The target is a DinB family protein from Bacteroidota. Its binding site combines two loop stretches with a neighbouring helix, and the binder is a nanobody of 113 residues.

Target sequence: MKNYLDALETQRTLLLEKTEHLNTPQYNVIPPGYNNNIIWNMGHTLVVSESYLYRNTPFARPAHPFDTAVFKRGTRPDQALNDFGISLVRKSLHDTVPVFQKMLEESGHEINRLITEEDLRFVLFHESIHYRTISALMQYSQ

Starting nanobody: QVQLQESGGGLVQAGGSLRLSCAASGNTSSIYGMGWYRQAPGKEREFVAAISRTGGADYADSVKGRFTISRDNAKNTVYLQMNSLKPEDTAVYYCASVDRNYWGQGTQVTVSS

This is the structural model for those sequences.
């Protein structure tokens, strides 16, 4: 468990550092041949990671001040996110692992066995796919 | 169009409290999330707190435990209760939508030592 969570936190740090210099238009552009943008891919990794981390637990996924429905599988951006919304998505990405670890600690680690190694591996794999997609989208924005 | 109007700023001594309000008017059904950022002279804008229509909230680490954001959907108004204020909290506080490009003009908060 800990090794997978540490790896996920490392991947989040890399993603956040990679995208730190982008401006609001760069997060929102949908290039020719793409159906989504950088901020959609970031929000999508958030939504999927929370789904898999929490789905077998008795706890609700974290509530967010932004609409997570716009990042679900099968959606696409229909309006630009402003810099305030982008910063909240970025903060939520930063906070995913610490918030989850705090929940595990407060449960006395009784629920740790509910979180499968298979689900943790999928989250890391999914994160890596979207990291590569974001890298490709960033080349268009340069 | 949506208009955002802040109120409740002012001068307060360290350790004191203030409550900011942000009233939204116009086509408010288009707004999912609203919140606050602040800017002190010579510094970058800083996220403070935000809340969704359904009550999901988030806070900057620097204000967590001291500030509470809440929302009255019937009045289309978001509140920021600021307790245990410090001189470092001195800034212009701006209300903003999370999902649209609406901003207020700001309200000054000054915390004296």
């Amino acid at each position: 468990m800990k090794n997978y969570l540490d790896a996920l936190e490392t991947q989040r740090t890399l993603l956040l550092e990679k995208t730190e210099h982008l401006n609001t238009p760069q997060y929102n552009v949908i290039p020719p041949g793409y159906n989504n943008n950088i901020i959609w891919n970031m929000g999508h990794t958030l939504v999927v990671s929370e789904s898999y981390l929490y789905r077998n637990t008795p706890f609700a996924r974290p509530a967010h001040p932004f609409d997570t429905a716009v990042f679900k599988r099968g959606t696409r951006p229909d309006q630009a996110l402003n810099d305030f919304g982008i910063s909240l998505v970025r903060k939520s990405l930063h906070d995913t692992v610490p918030v989850f670890q705090k929940m595990l600690e407060e449960s006395g680690h009784e629920i740790n066995r509910l979180i499968t190694e298979e689900d943790l591996r999928f989250v890391l794999f999914h994160e890596s796919i979207h990291y590569r997609t974001i890298s490709a989208l960033m080349q268009y924005s340069q | 169009q949506v208009q955002l109007q802040e109120s409740g700023g002012g001068l307060v001594q360290a350790g004191g409290s203030l409550r900011l309000s942000c009233a939204a008017s116009g086509n408010t059904s288009s707004i999912y999330g609203m919140g606050w950022y602040r800017q002190a002279p010579g510094k970058e804008r800083e996220f403070v707190a935000a809340i969704s229509r359904t009550g999901g909230a988030d806070y900057a680490d620097s204000v967590k435990g001291r500030f509470t954001i809440s929302r009255d959907n019937a009045k289309n108004t978001v509140y920021l209760q600021m307790n245990s204020l410090k001189p470092e909290d001195t800034a212009v506080y701006y209300c903003a939508s999370v999902d649209r490009n609406y901003w207020g003009q700001g309200t000054q908060v000054t915390v004296s030592s």

Numbering runs sequentially along each chain, not by an antibody scheme. All structures and changes in binding described here are computed, and none has been checked by experiment.

At the start, the binder's CDR1 and CDR2 lie against the target loop containing Pro65, Phe66 and Asp67. The CDR3 backbone hydrogen bonds to target Asn82 in the second loop. On the target helix, Phe84 and Leu88 meet the binder's Phe47, Ala50 and Val98, while Lys91 forms a salt bridge with binder Asp58. This design is the current lead until a candidate outscores it.

The first candidate combines I51L and R100V. Binder Ile51 only grazes target Pro65, and the backbone of Arg100 bonds to target Asn82. It scores far below the current lead. No reliable pose emerges, so the contacts cannot show which replacement is responsible.

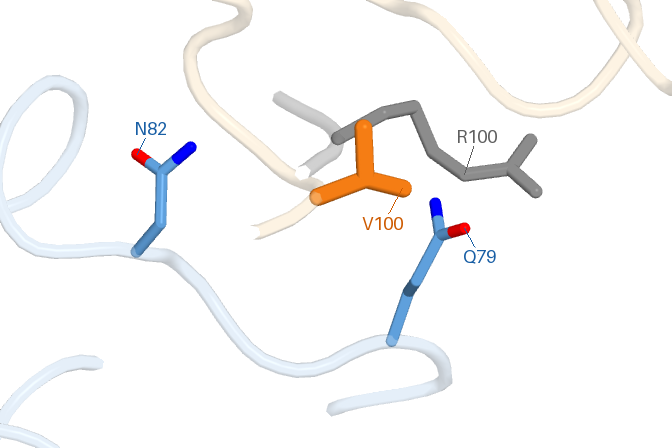
R100V near target Gln79 and Asn82, with the old side chain gray, the new one orange and target residues blue. Dashes in these pictures mark polar contacts in a single prediction; some don't hold up in repeat predictions, and the text doesn't count them.

D99Y replaces a CDR3 aspartate that makes little contact with target Gln79, Ala80 and Asn82. It is expected to enhance affinity, and this candidate becomes the current lead. Tyr99 rests against target Gln79 and Leu81, probably covering surface that a short, charged side chain cannot. Elsewhere, the backbones of binder Gly33 and Arg53 gain hydrogen bonds to target Asp67, while Tyr32 leaves target Pro65 and Phe66.

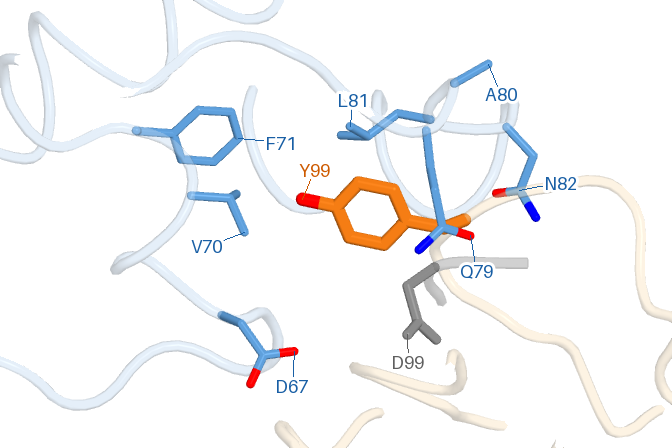
D99Y beside target Gln79, Ala80, Leu81 and Asn82.

Next come R100Y and N101R. Binder Arg100 hydrogen bonds to target Gln79, Ala80 and Asn82, whereas Asn101 just brushes Asn82. Predicted affinity falls sharply. Tyr100 keeps only the backbone bond to Ala80, Arg101 finds no lasting partner, and the backbone bonds to target Asp67 disappear. This thinner polar network may explain the drop.

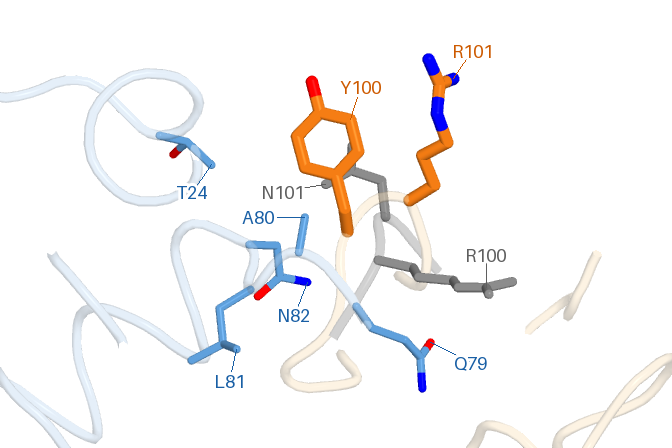
R100Y and N101R with target Gln79, Ala80, Leu81 and Asn82.

S52L, G56T and A57L all enlarge CDR2 residues. Ser52 sits against target Pro65 and Phe66, while Gly56 and Ala57 skim target His64 and Pro65. The candidate scores well below the current lead and has no dependable pose. Crowding against the target loop is plausible, though no single replacement can be blamed.

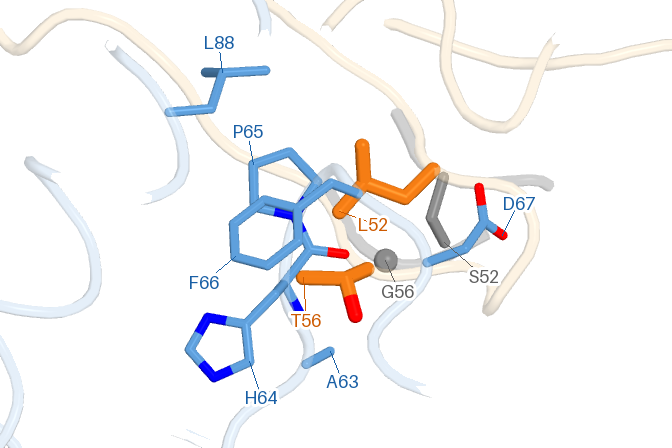
S52L and G56T, overlaid on the earlier design's pose, near target His64, Pro65 and Phe66.

S30R and A96V alter binder residues that only lightly contact target Gln79 and Phe84, respectively. The pair scores above the current lead and is carried forward. Arg30 lies against Gln79 and bonds to it through its backbone, and Val96 settles against Phe84. Binder Arg45 also regains a salt bridge with target Asp83, although Arg100 lets go of Gln79. Both larger side chains may fill spare room, but their contributions cannot be separated.

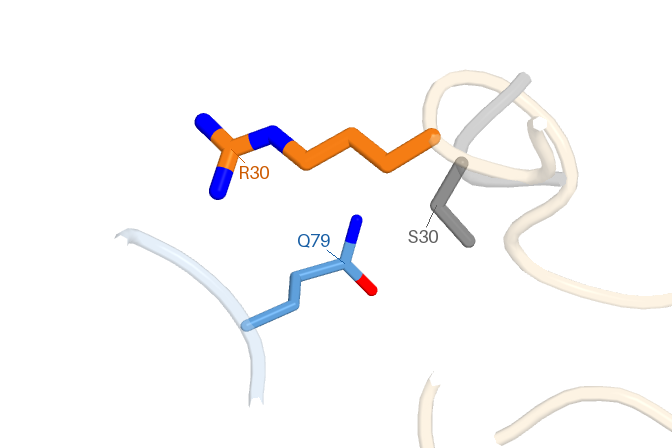
S30R next to target Gln79.

Y32G removes a CDR1 ring that rests on target Asp67. The candidate scores about level with the current lead, which stays. Gly32 makes no persistent contact, and the backbone bonds from binder Gly33 and Arg53 to Asp67 are lost. The contacts do not explain why this costs so little.

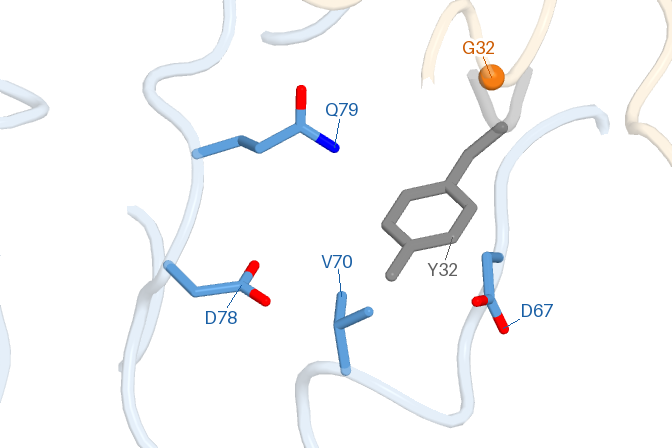
Y32G with target Asp67 and Val70.

In S52K with G56Y, the binder's serine against target Pro65 and Phe66 changes along with the glycine at the fringe of that loop. A large reduction in affinity is expected. The nanobody cannot be placed with confidence, perhaps because these long or bulky side chains do not fit beside the loop.

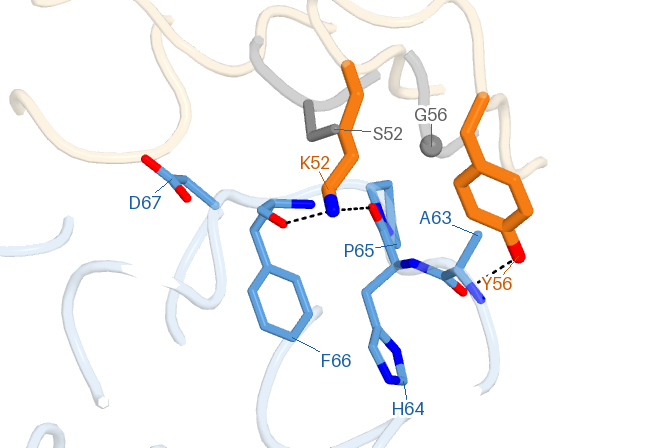
S52K and G56Y near target Ala63, His64, Pro65 and Phe66.

Y32V swaps the tyrosine on target Asp67 for a short, branched residue. It scores far below the current lead. Val32 scarcely reaches Asp67, and binder Gly33 loses its bond there. Since glycine is tolerated, the missing ring is not a sufficient explanation; valine's branching may instead disturb the shape of CDR1.

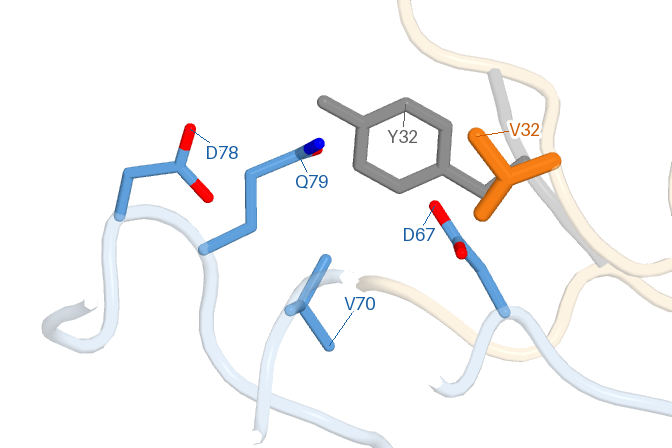
Y32V beside target Asp67 and Val70.

Another candidate joins A50F, D58M and Y99D. Binder Ala50 contacts target Phe84 and Leu88, Asp58 touches Pro65 and pairs with Lys91, and Tyr99 covers target Gln79 to Leu81. Modelled binding is much weaker, with no trustworthy pose. Added bulk against the helix, removal of the salt bridge's acid and reversal of a helpful replacement could each contribute.

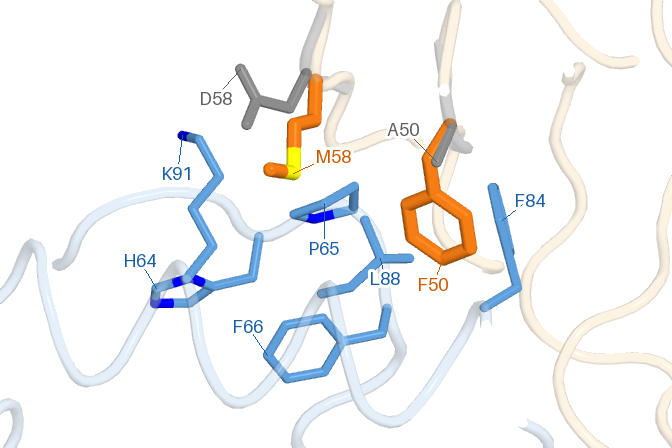
A50F and D58M, overlaid on the earlier design's pose, with target Pro65, Phe84, Leu88 and Lys91.

G33R, S52R and R100Y reach all three CDRs. Gly33 bonds to target Asp67, Ser52 lies on target Pro65 and Phe66, and the Arg100 backbone bonds to target Ala80 and Asn82. Together they are expected to reduce affinity greatly. No clear pose is found, and arginines in place of two small interface residues may simply lack room.

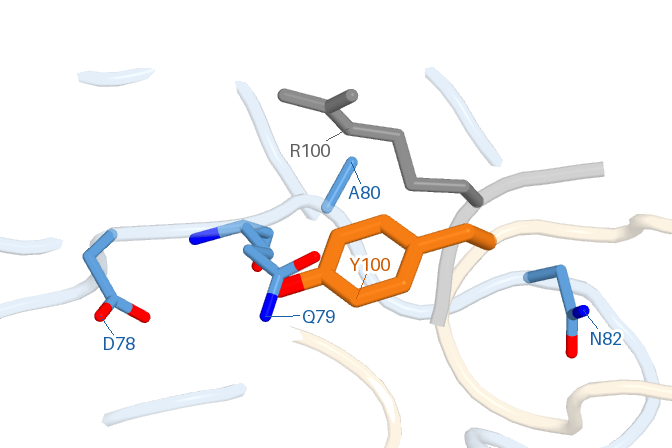
R100Y, overlaid on the earlier design's pose, near target Gln79, Ala80 and Asn82.

Y32P puts proline where the binder's tyrosine meets target Asp67. The result scores below the current lead. Pro32 has no stable contact, backbone bonds to target Asp67 and Gln79 vanish, and binder Asp58 approaches the like-charged target Asp95. Proline, like valine, restricts the backbone, which may suit this loop less well than tyrosine or flexible glycine.

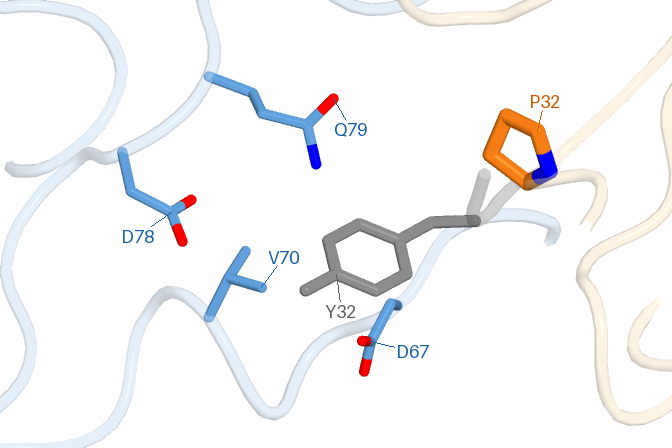
Y32P with target Asp67, Val70 and Gln79.

T54V and Y99R replace a binder threonine at the edge of target Asp67 and the tyrosine lying along target Gln79 to Leu81. Predicted affinity drops steeply. Arg99 gains a salt bridge with target Asp78 and a bond to the Gln79 backbone, but Val54 holds no contact. Backbone bonds from binder Arg30, Gly33 and Arg53 are lost, and Asp58 again nears target Asp95. The new salt bridge apparently cannot offset the other changes.

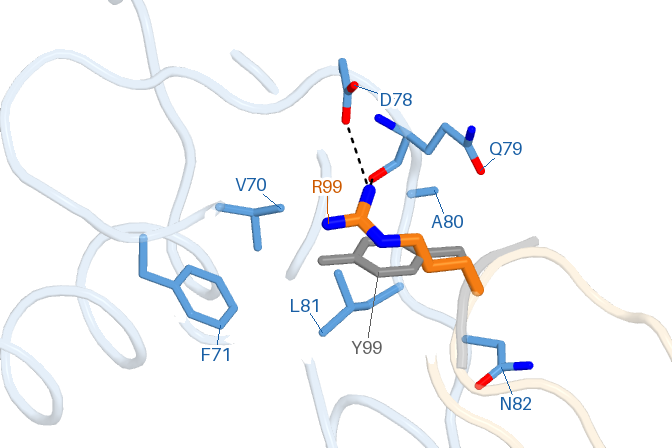
Y99R among target Asp78, Gln79, Ala80 and Leu81.

A50V and Y99F look conservative, changing the binder's alanine against target Phe84 and Leu88 and its tyrosine over target Gln79 to Leu81. This candidate scores far below the current lead and yields no convincing pose. Position 50 may have no room even for valine, or the tyrosine hydroxyl may matter; the pair cannot distinguish these possibilities.

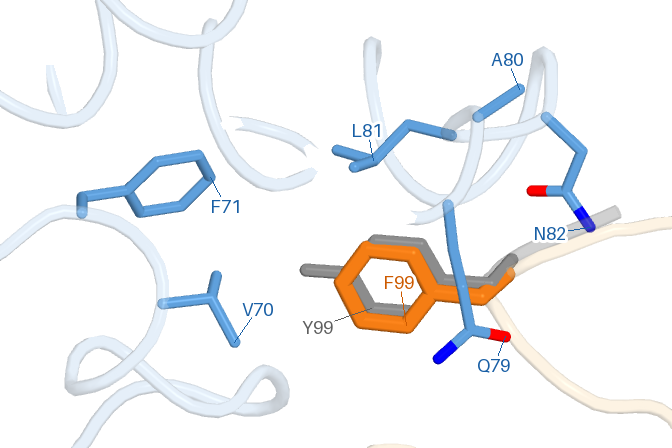
Y99F beside target Gln79, Ala80 and Leu81.

S97R lengthens a CDR3 residue whose backbone bonds to target Asn82. Expected affinity is essentially unchanged, so the current lead is retained. Arg97 preserves that bond and adds one to target Gln79. An exposed hydrogen bond often gains little because water offers a similar one, which may be the case here.

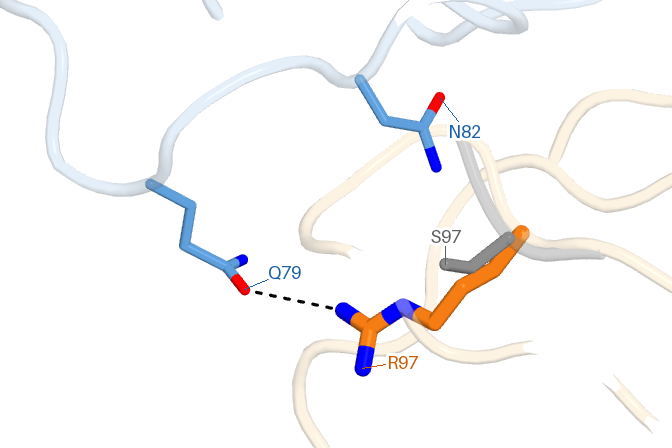
S97R with target Gln79 and Asn82.

G33S and S52N act where the binder's Gly33 bonds to target Asp67 and Ser52 contacts target Pro65 and Phe66. They are expected to reduce affinity. Ser33 bonds to the Pro65 backbone, and Asn52 to the His64 backbone while keeping the serine's packing. However, binder positions 32, 33 and 53 all lose their hold on Asp67, which seems a poor exchange.

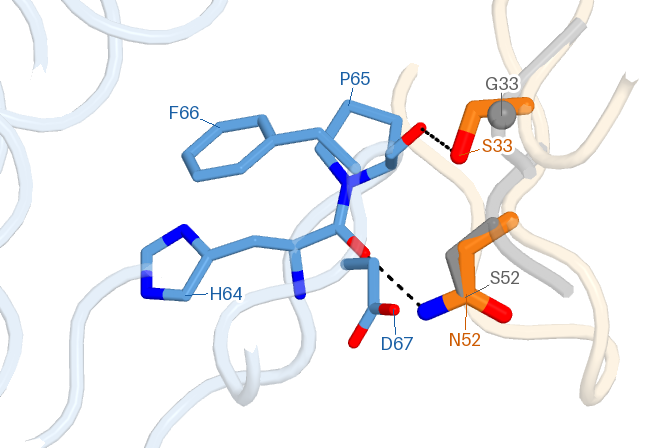
G33S and S52N along target His64, Pro65, Phe66 and Asp67.

G33A, V98T and R100L come together. Binder Gly33 bonds to target Asp67, Val98 bonds to target Asn82 and contacts Phe84 and Gly85, and the Arg100 backbone bonds to target Ala80 and Asn82. The candidate scores above the current lead and takes its place. Ala33 keeps the Asp67 bond while adding contact with target Phe66. Thr98, similar in shape to valine, retains the packing and bonds further to Asn82. Leu100 holds Asn82 but releases Ala80, and binder Arg30 loses its backbone bond to Gln79. A closer fit with the key bonds intact is a likely reason, though no replacement is tested alone.

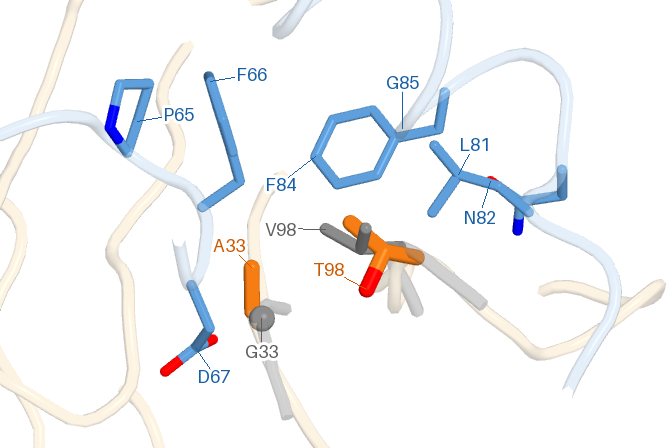
G33A and V98T with target Phe66, Asp67, Asn82, Phe84 and Gly85.

S52R, on its own, replaces the binder's serine against target Pro65 and Phe66. It scores far below the current lead, without a credible pose. Here the loss belongs to position 52, supporting the inference that a long side chain does not fit there.

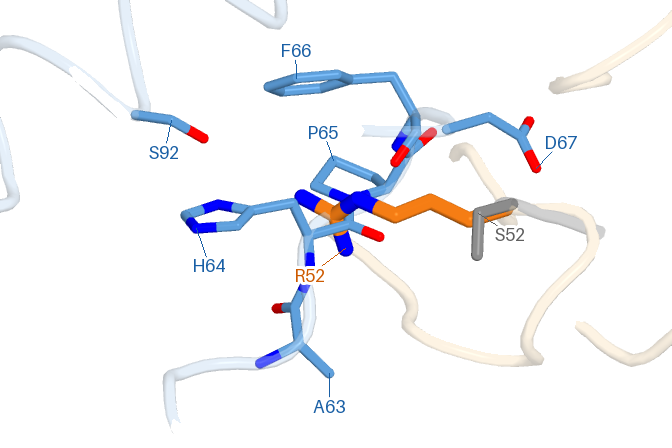
S52R, overlaid on the earlier design's pose, near target His64, Pro65, Phe66 and Asp67.

The best design overall carries S30R, G33A, A96V, V98T, D99Y and R100L. It scores far above the starting nanobody, and its interface is predicted with confidence.

Final nanobody: QVQLQESGGGLVQAGGSLRLSCAASGNTSRIYAMGWYRQAPGKEREFVAAISRTGGADYADSVKGRFTISRDNAKNTVYLQMNSLKPEDTAVYYCVSTYLNYWGQGTQVTVSS

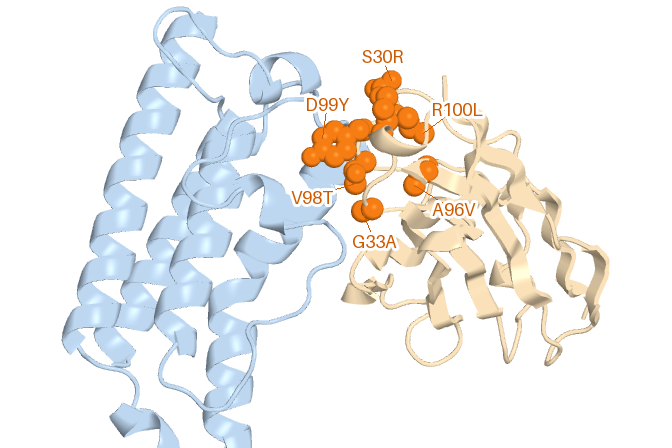
The final complex, with the target pale blue, the binder pale orange and side chains that differ from the start shown as orange spheres.

Against this target, the predictions favor a snug nonpolar surface flanked by backbone hydrogen bonds. The binder's Tyr37, Phe47, Ala50 and Val96 cover target Phe84, with Phe47 and Ala50 also meeting Leu88, and an acid at binder position 58 pairs with target Lys91. The CDR3 backbone at positions 97, 98 and 100 holds target Asn82. Tyrosine at binder position 99, the only replacement shown to help by itself, covers target Gln79 to Leu81, and Arg30 also reaches Gln79.

At the other target loop, the predictions favor small binder residues: alanine at 33 and serine at 52, close against Phe66. Target Asp67 bonds to the backbones of binder Ala33 and Arg53 and forms a salt bridge with the latter.

The predictions argue against a long side chain at binder position 52 and against valine or proline at 32. Larger residues at 50 and 56, and tyrosine at 100, are also suspect, though they appear only in combinations. Extra polar contacts alone bring no dependable predicted gain, especially when the bonds to target Asp67 are given up.